The target is a peptidylprolyl isomerase from Chitinophagaceae.

Target sequence: MNKIIILILAIFLISCGHKKYPYPHVVINTAFGEIEVEIFTEKAPKTAAAFLEYVDSGYYKNSSFYRVLTNENVPAEYNRGLIQGGIYTTNNKQLQKIPGIIHEPTTQTGLLHTSGTISLAKTTPGTASTEFFICIGDQPQFNSNASAAVDGLGFAAFGRVVNGMDIVRKIQNNPSRGESFNHEIKISSIERL

Starting minibinder sequence: MEKKKMTAEEGFELLAKNYPEWGEQFLKAKERYKKADEEGRFAIRRSARLVLAFTPLGVPFKN

Co-folded model of the target and the binder:
């Protein structure tokens, strides 16, 4: 009895060294560090599947964070906004060839724009593809129910940062002019865990 | 070429013109913007600016 319990506990401890998550995780690799993101394949199946296909196809290799929103005149720990990345500046020709994803609004998925939410950028519903943003602080204006949702449907949230929000904030605090980083932050790769 | 900064109302009119399938919604957003308090206008501006980032269909105008 006691020897079996000790053996089971030892197996459990060894297994804890290889954490398994119920949903896929990816790591966004930057010179500032790693950003680990959980992808909600069941709640946002079309958006999540498309993003993971872009990851698996290597589209994000040597891509960048190129756009940033901040609030001026607030301390850094209260500076809400976003960082936005993808291939818009690094391979725009390929971006133009990628078809849009069927839009999955937050009222359908139940995934709201809170701090650490990852979501797809778009022009109109159905035009989102490779370009994504990470929320810094809560951004309820991006939800489909918000009065500020300019097309009524908002943006398609599909995951959340589970490690590396400190890295996200370091990236946000890089020098910028308007909504563009002075120097884009290289994404060396995005990889499955 | 440097990008021209546009107002939110100009942005809604541009969106409605270039995306007529969604034109009614963008023009309704313009009217909400005009009637909003400053907190509401700030939220709408951020939503509209994020939409406009996606050229060739959403890159801001050149002068």
């Amino acid at each position: 009895m006691n020897k079996i319990i000790i053996l089971i506990l030892a197996i459990f401890l060894i297994s804890c060294g290889h954490k398994k998550y119920p949903y896929p995780h990816v790591v966004i690799n930057t010179a500032f560090g790693e950003i680990e993101v959980e992808i909600f394949t069941e709640k946002a199946p079309k958006t999540a599947a498309a993003f993971l296909e872009y990851v698996d196809s290597g589209y994000y290799k040597n891509s960048s964070f190129y756009r940033v929103l901040t609030n001026e005149n607030v301390p850094a720990e209260y500076n809400r906004g976003l960082i936005q990345g993808g291939i818009y500046t690094t391979n725009n020709k390929q971006l133009q060839k990628i078809p849009g994803i069927i839009h999955e609004p937050t009222t359908q998925t139940g995934l709201l724009h809170t701090s650490g939410t990852i979501s797809l950028a778009k022009t109109t519903p159905g035009t989102a593809s490779t370009e994504f943003f990470i929320c810094i602080g809560d951004q309820p204006q991006f939800n489909s129910n918000a009065s500020a949702a300019v097309d009524g449907l908002g943006f398609a949230a599909f995951g959340r940062v589970v490690n590396g929000m400190d890295i996200v904030r370091k990236i946000q605090n890089n020098p910028s002019r308007g909504e563009s980083f002075n120097h884009e932050i290289k994404i060396s790769s995005i990889e499955r865990l | 070429m440097e990008k021209k900064k546009m107002t939110a109302e100009e942005g809604f009119e541009l969106l409605a013109k270039n995306y007529p399938e969604w034109g009614e919604q963008f023009l309704k957003a313009k009217e909400r913007y005009k009637k909003a308090d400053e907190e509401g206008r700030f939220a709408i501006r951020r939503s509209a600016r994020l939409v406009l980032a996606f050229t060739p269909l959403g890159v801001p105008f050149k002068n």

Every structure and binding effect described here is computed, and none has been measured.

The first mutant has phenylalanine in place of the binder's Tyr19, and predicted binding is about the same. The tyrosine, in a loop, rests against target Thr123 and Thr124, while phenylalanine keeps only Thr124. Elsewhere, binder Phe54 picks up target Tyr88, and binder Val51 loses target Phe155. The hydroxyl appears dispensable, but the starting sequence remains the working design.

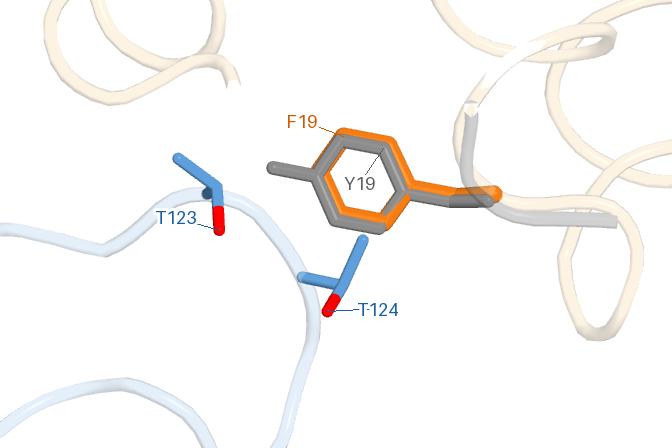
Phenylalanine (orange) in place of binder Tyr19 (gray), with target Thr123 and Thr124 in blue. Here and below, any dashes link polar atoms that lie close in one sampled model; the description keeps to bonds found in a majority of the models.

With leucine in place of Ser47, in helix 3, the binder is predicted to bind more weakly. The serine hydrogen-bonds to the backbone of target Ala148, and the mutant cannot be placed reliably on the target. Leucine has no hydroxyl to make that bond, and it is probably too bulky to sit so near the target's main chain.

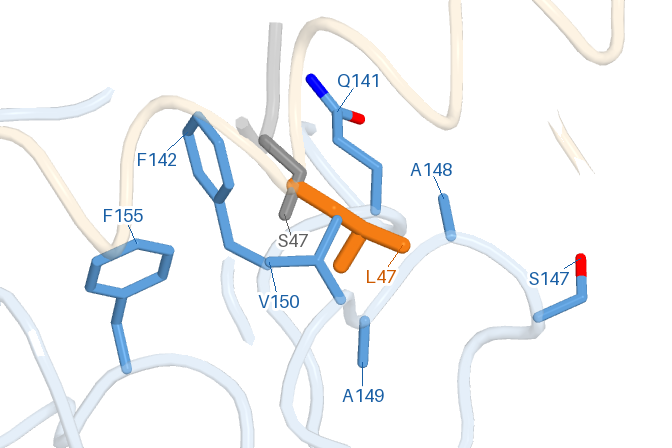
Leucine in place of Ser47, overlaid on the earlier pose, near target Gln141, Ala148 and Val150.

Phenylalanine in place of Leu50, a turn further along, is predicted to be damaging. The leucine sits in a hydrophobic pocket formed by target Leu82, Phe133, Phe142 and Phe155, whereas the mutant's binding mode is uncertain. An aromatic ring suits that lining chemically, so the likely difficulty is its size and rigid shape.

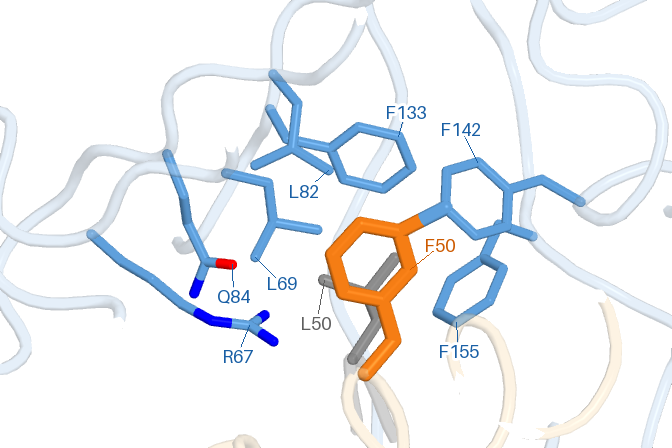
Phenylalanine in place of Leu50, with target Leu82, Phe133, Phe142 and Phe155.

Tyrosine in place of Ile44 is expected to give a weaker binder. This helix 3 isoleucine lies against target Ala148, and no dependable arrangement emerges with tyrosine. A long ring with a polar tip may fit poorly against so small a nonpolar patch.

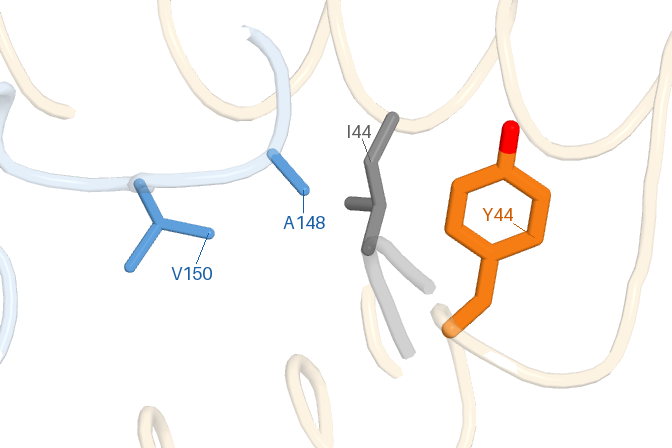
Tyrosine in place of Ile44, overlaid on the earlier pose, beside target Ala148 and Val150.

At the same position, valine in place of Ile44 also weakens predicted binding and leaves the binder's placement in doubt. Valine keeps the branching but is a carbon shorter, and may no longer reach target Ala148. Taken with the tyrosine, this suggests a fairly narrow preference for size and shape.

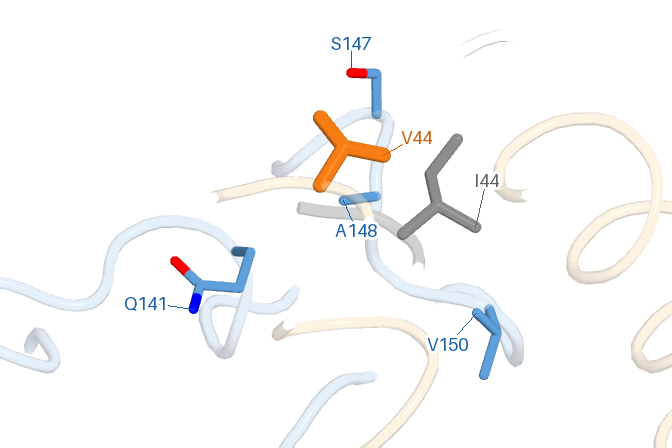
Valine in place of Ile44, overlaid on the earlier pose, near target Ser147, Ala148 and Val150.

The mutant with glycine in place of Ala43 is predicted to bind more weakly. The alanine only grazes target Gln141 and Ala148, yet without its methyl group the complex is poorly defined. Glycine makes a backbone more flexible, so the cost may lie mostly in a less stable helix 3.

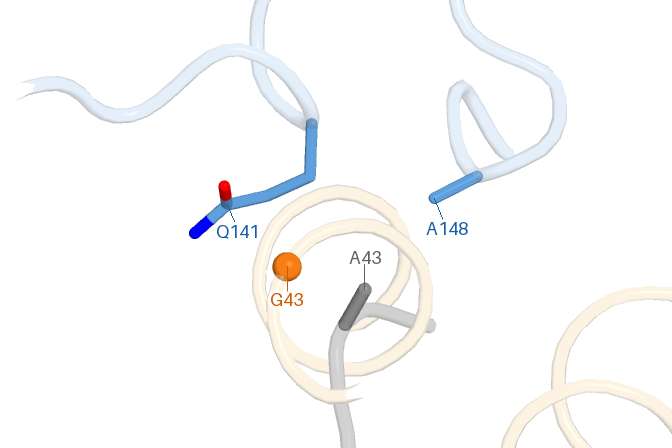
Glycine in place of Ala43, overlaid on the earlier pose, with target Gln141 and Ala148.

In the binder's helix 1, tryptophan in place of Phe12 is predicted to be damaging. Phe12 joins binder Phe26 and Ala29 around target Val150, and the mutant finds no convincing position on the target. The larger indole plausibly crowds this cluster.

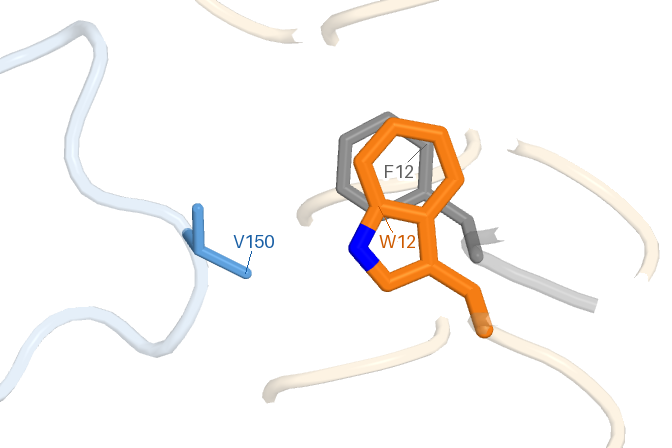
Tryptophan in place of Phe12, beside target Val150.

Serine in place of Thr55, in the loop after helix 3, is predicted to be tolerated, with little effect either way. Threonine just brushes target Tyr88; serine makes no lasting contact, and binder Phe54 settles against that tyrosine. The methyl group seems to matter little in this setting, and the working design keeps threonine.

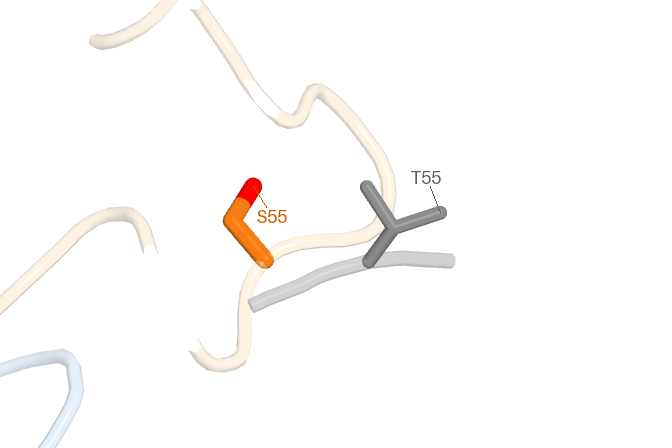
Serine in place of Thr55, with the old binder superimposed on the new pose.

With glutamate in place of Pro60, in the binder's second strand, predicted binding is stronger. Neither residue holds a steady contact with the target, and the only shift elsewhere is that binder Val51 leaves target Phe155, so the contacts do not explain the gain. One possibility is that the strand benefits from recovering the backbone NH that proline lacks. This mutant becomes the working design.

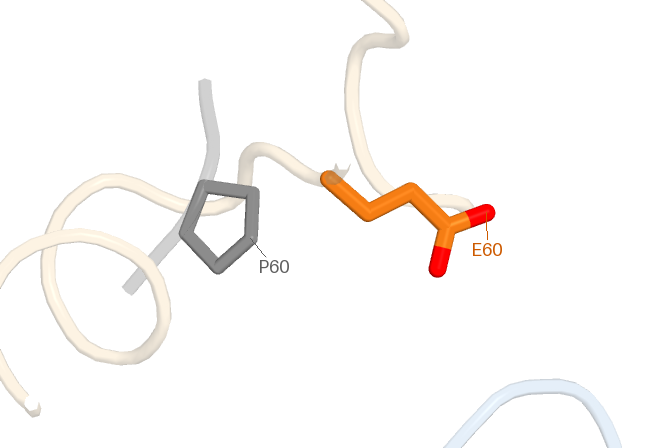
Glutamate in place of Pro60, with the old binder superimposed on the new pose.

Tryptophan in place of Ala29, in helix 2, is expected to make a far weaker binder. The alanine's methyl group lies directly against target Val150, and with tryptophan there is no trustworthy model of the complex. Where an alanine is enough to touch the target, an indole would probably force the surfaces apart.

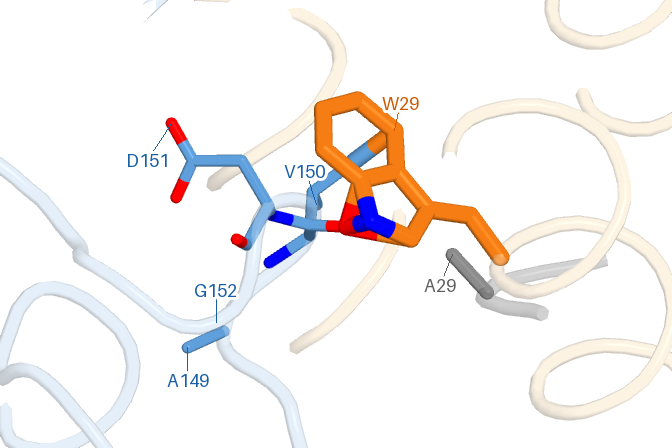
Tryptophan in place of Ala29, with target Ala149, Val150, Asp151 and Gly152.

Tyrosine in place of Trp22 leaves predicted binding essentially unchanged. In the working design this loop tryptophan spans target Thr124, Pro125, Asp151 and Leu153. Tyrosine retains Thr124 and Pro125, while binder Phe26 takes up the contact with target Asp151, which may offset the smaller ring. Trp22 stays.

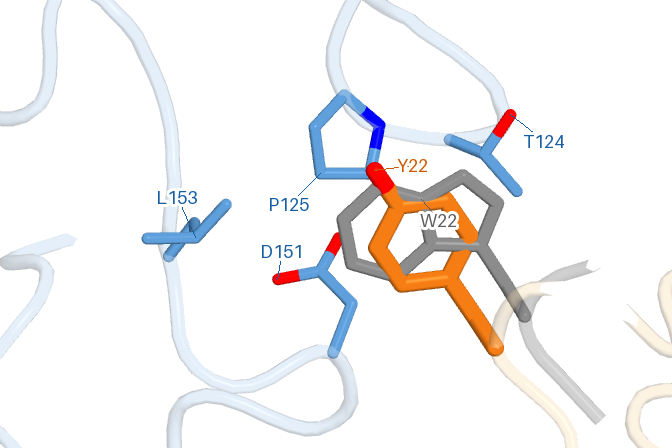
Tyrosine in place of Trp22, with target Thr124, Pro125, Asp151 and Leu153.

Aspartate in place of Leu52, in helix 3, is predicted to be severely damaging. The leucine has no persistent partner on the target, so lost contacts cannot account for this, and the mutant's own placement is unreliable. Leucine may support the binder's fold, which a short, charged residue with poor helix propensity could upset.

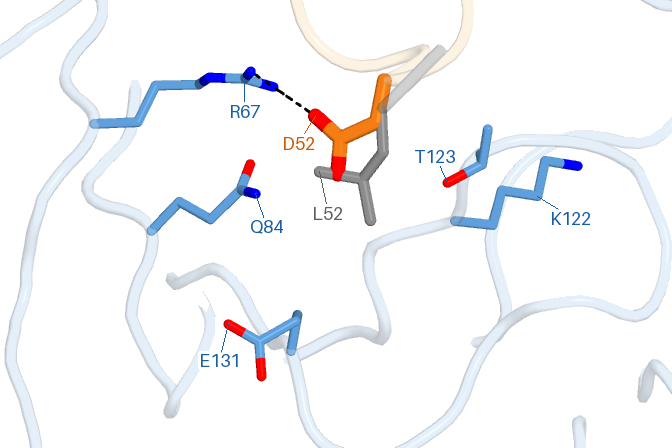
Aspartate in place of Leu52, with target Arg67, Gln84, Lys122, Thr123 and Glu131.

The mutant with methionine in place of Leu50 is predicted to bind more tightly. Methionine meets the same target residues as leucine: Leu82, Phe133, Phe142 and Phe155. The gain presumably comes from fit, with a flexible, unbranched chain adapting to the pocket in a way that neither leucine nor the phenylalanine tried earlier can. Met50 joins Glu60 in the working design.

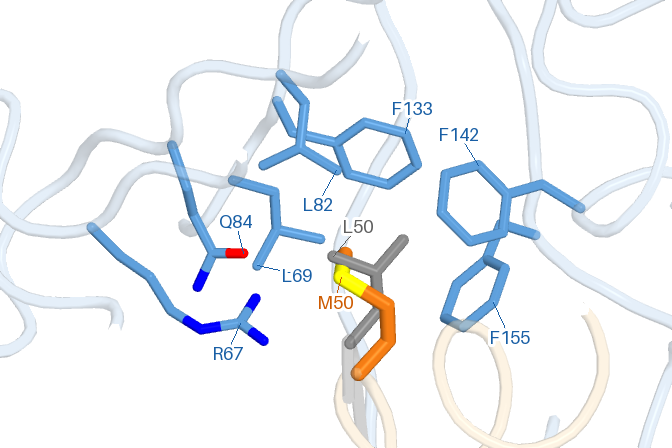
Methionine in place of Leu50, with target Leu82, Phe133, Phe142 and Phe155.

With asparagine in place of Thr55, predicted binding is weaker. In the current working design this loop threonine leans on target Thr123, and asparagine gives that up without finding another partner. Serine also lacks a contact yet is tolerated, so either the Thr123 contact matters in this newer background or the loop prefers a small hydroxyl side chain to an amide.

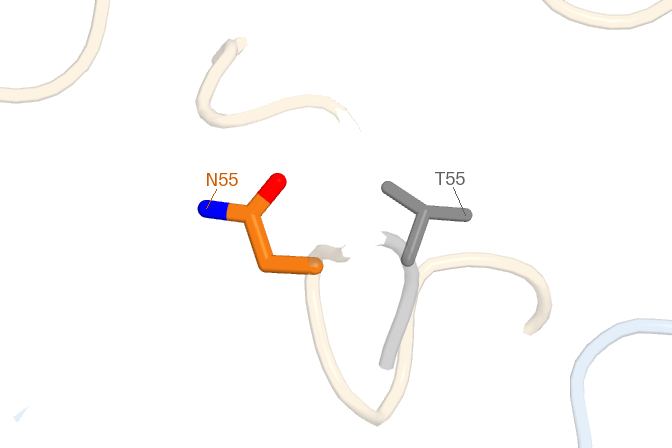
Asparagine in place of Thr55, with the old binder superimposed on the new pose.

Methionine in place of Phe54, at the end of helix 3, is predicted to be highly advantageous. The phenylalanine contacts target Tyr88, Lys122 and Glu131. Methionine lets go of Tyr88, keeps Lys122 and Glu131, and adds Ala121 and Thr123. A pliable chain probably follows the aliphatic parts of this rather polar surface better than a flat ring does. The change is carried forward.

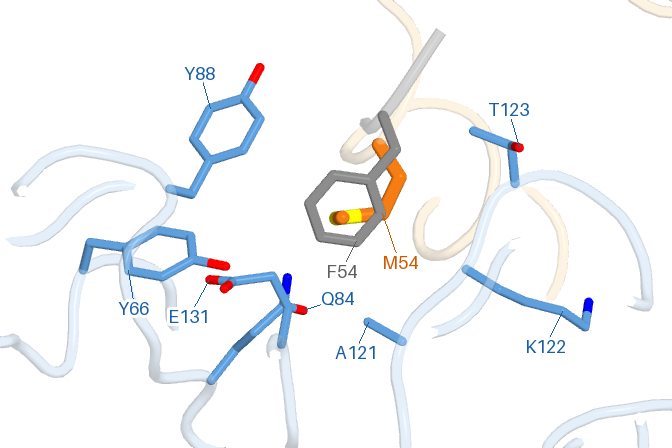
Methionine in place of Phe54, with target Tyr88, Ala121, Lys122, Thr123 and Glu131.

Leucine in place of Phe61, in the second strand, is expected to give a stronger binder. Neither side chain engages the target consistently, but binder Ser47 now touches target Val150, and binder Glu60 hydrogen-bonds to the backbone of target Glu179, although this brings like charges close. The benefit looks indirect, perhaps from a small adjustment in how the strand sits. The working design takes on Leu61.

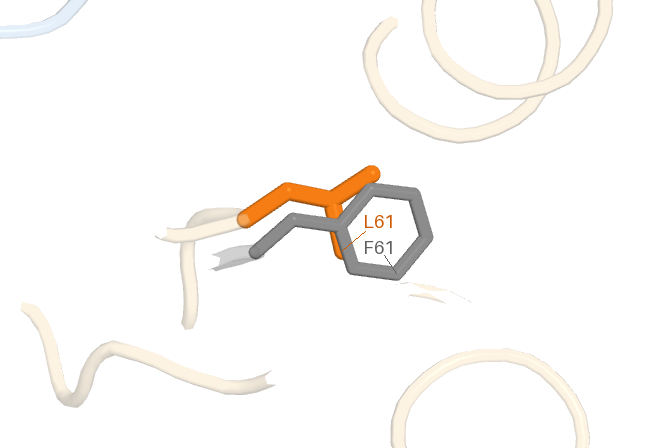
Leucine in place of the binder's Phe61.

Glutamine in place of Arg46, in helix 3, is predicted to bind about equally well. The arginine lies along target Leu69 and Gln141 and hydrogen-bonds to Asn71 and the backbones of Thr70 and Arg80. Glutamine keeps only Gln141; in addition, binder Ser47 loses target Val150 and binder Thr55 loses target Thr123. The contacts do not explain why this costs so little, though hydrogen bonds that compete with water often bring little net benefit. Arg46 is retained.

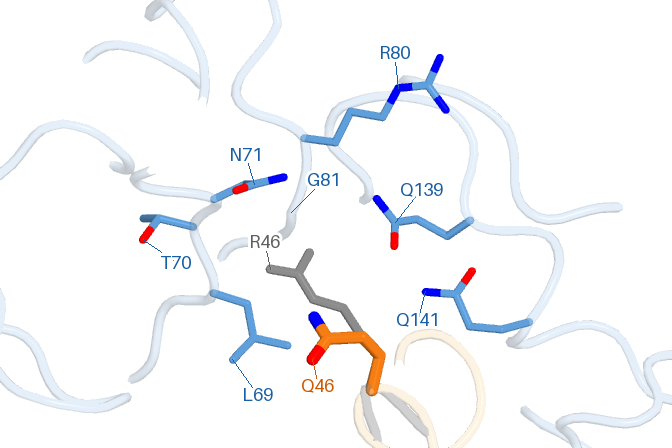
Glutamine in place of Arg46, with target Leu69, Thr70, Asn71, Arg80 and Gln141.

The best design of the series therefore has methionine in place of both Leu50 and Phe54, glutamate in place of Pro60 and leucine in place of Phe61. It is predicted to bind far more tightly than the starting design, and its interface is modelled with confidence.

Final sequence: MEKKKMTAEEGFELLAKNYPEWGEQFLKAKERYKKADEEGRFAIRRSARMVLAMTPLGVELKN

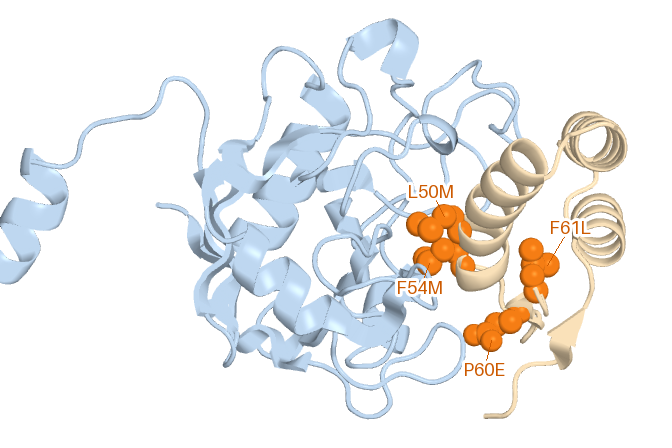
The final complex, with the target pale blue, the binder pale orange and the side chains that differ from the start as orange spheres.

For this target, the predictions favor a binder whose helix 3 presents flexible hydrophobic side chains: methionine at 50 for the target pocket of Leu82, Phe133, Phe142 and Phe155, and methionine at 54 for the surface of Ala121, Lys122, Thr123 and Glu131. Phenylalanine does less well at both. Against the target loop carrying Ala148 and Val150, they favor closely matched sizes, with binder Phe12 and Ile44, a small Ala29 and a hydrogen-bonding Ser47. Added bulk is disfavored at each of these positions, most sharply at 29, and so is shortening Ile44. Binder Arg32 hydrogen-bonds to the backbone of that loop and binder Arg49 forms a salt bridge with target Glu179, but no mutant tests their worth.

There is more latitude at binder positions 19 and 22, which each accept another aromatic residue, and at 46, which accepts glutamine. Position 55 tolerates serine in the starting design, while asparagine is disfavored in a later one. Residues with little direct contact also count: the predictions favor Glu60 and Leu61 in the binder's second strand, and argue against poor helix formers in helix 3, such as glycine at 43 and especially aspartate at 52.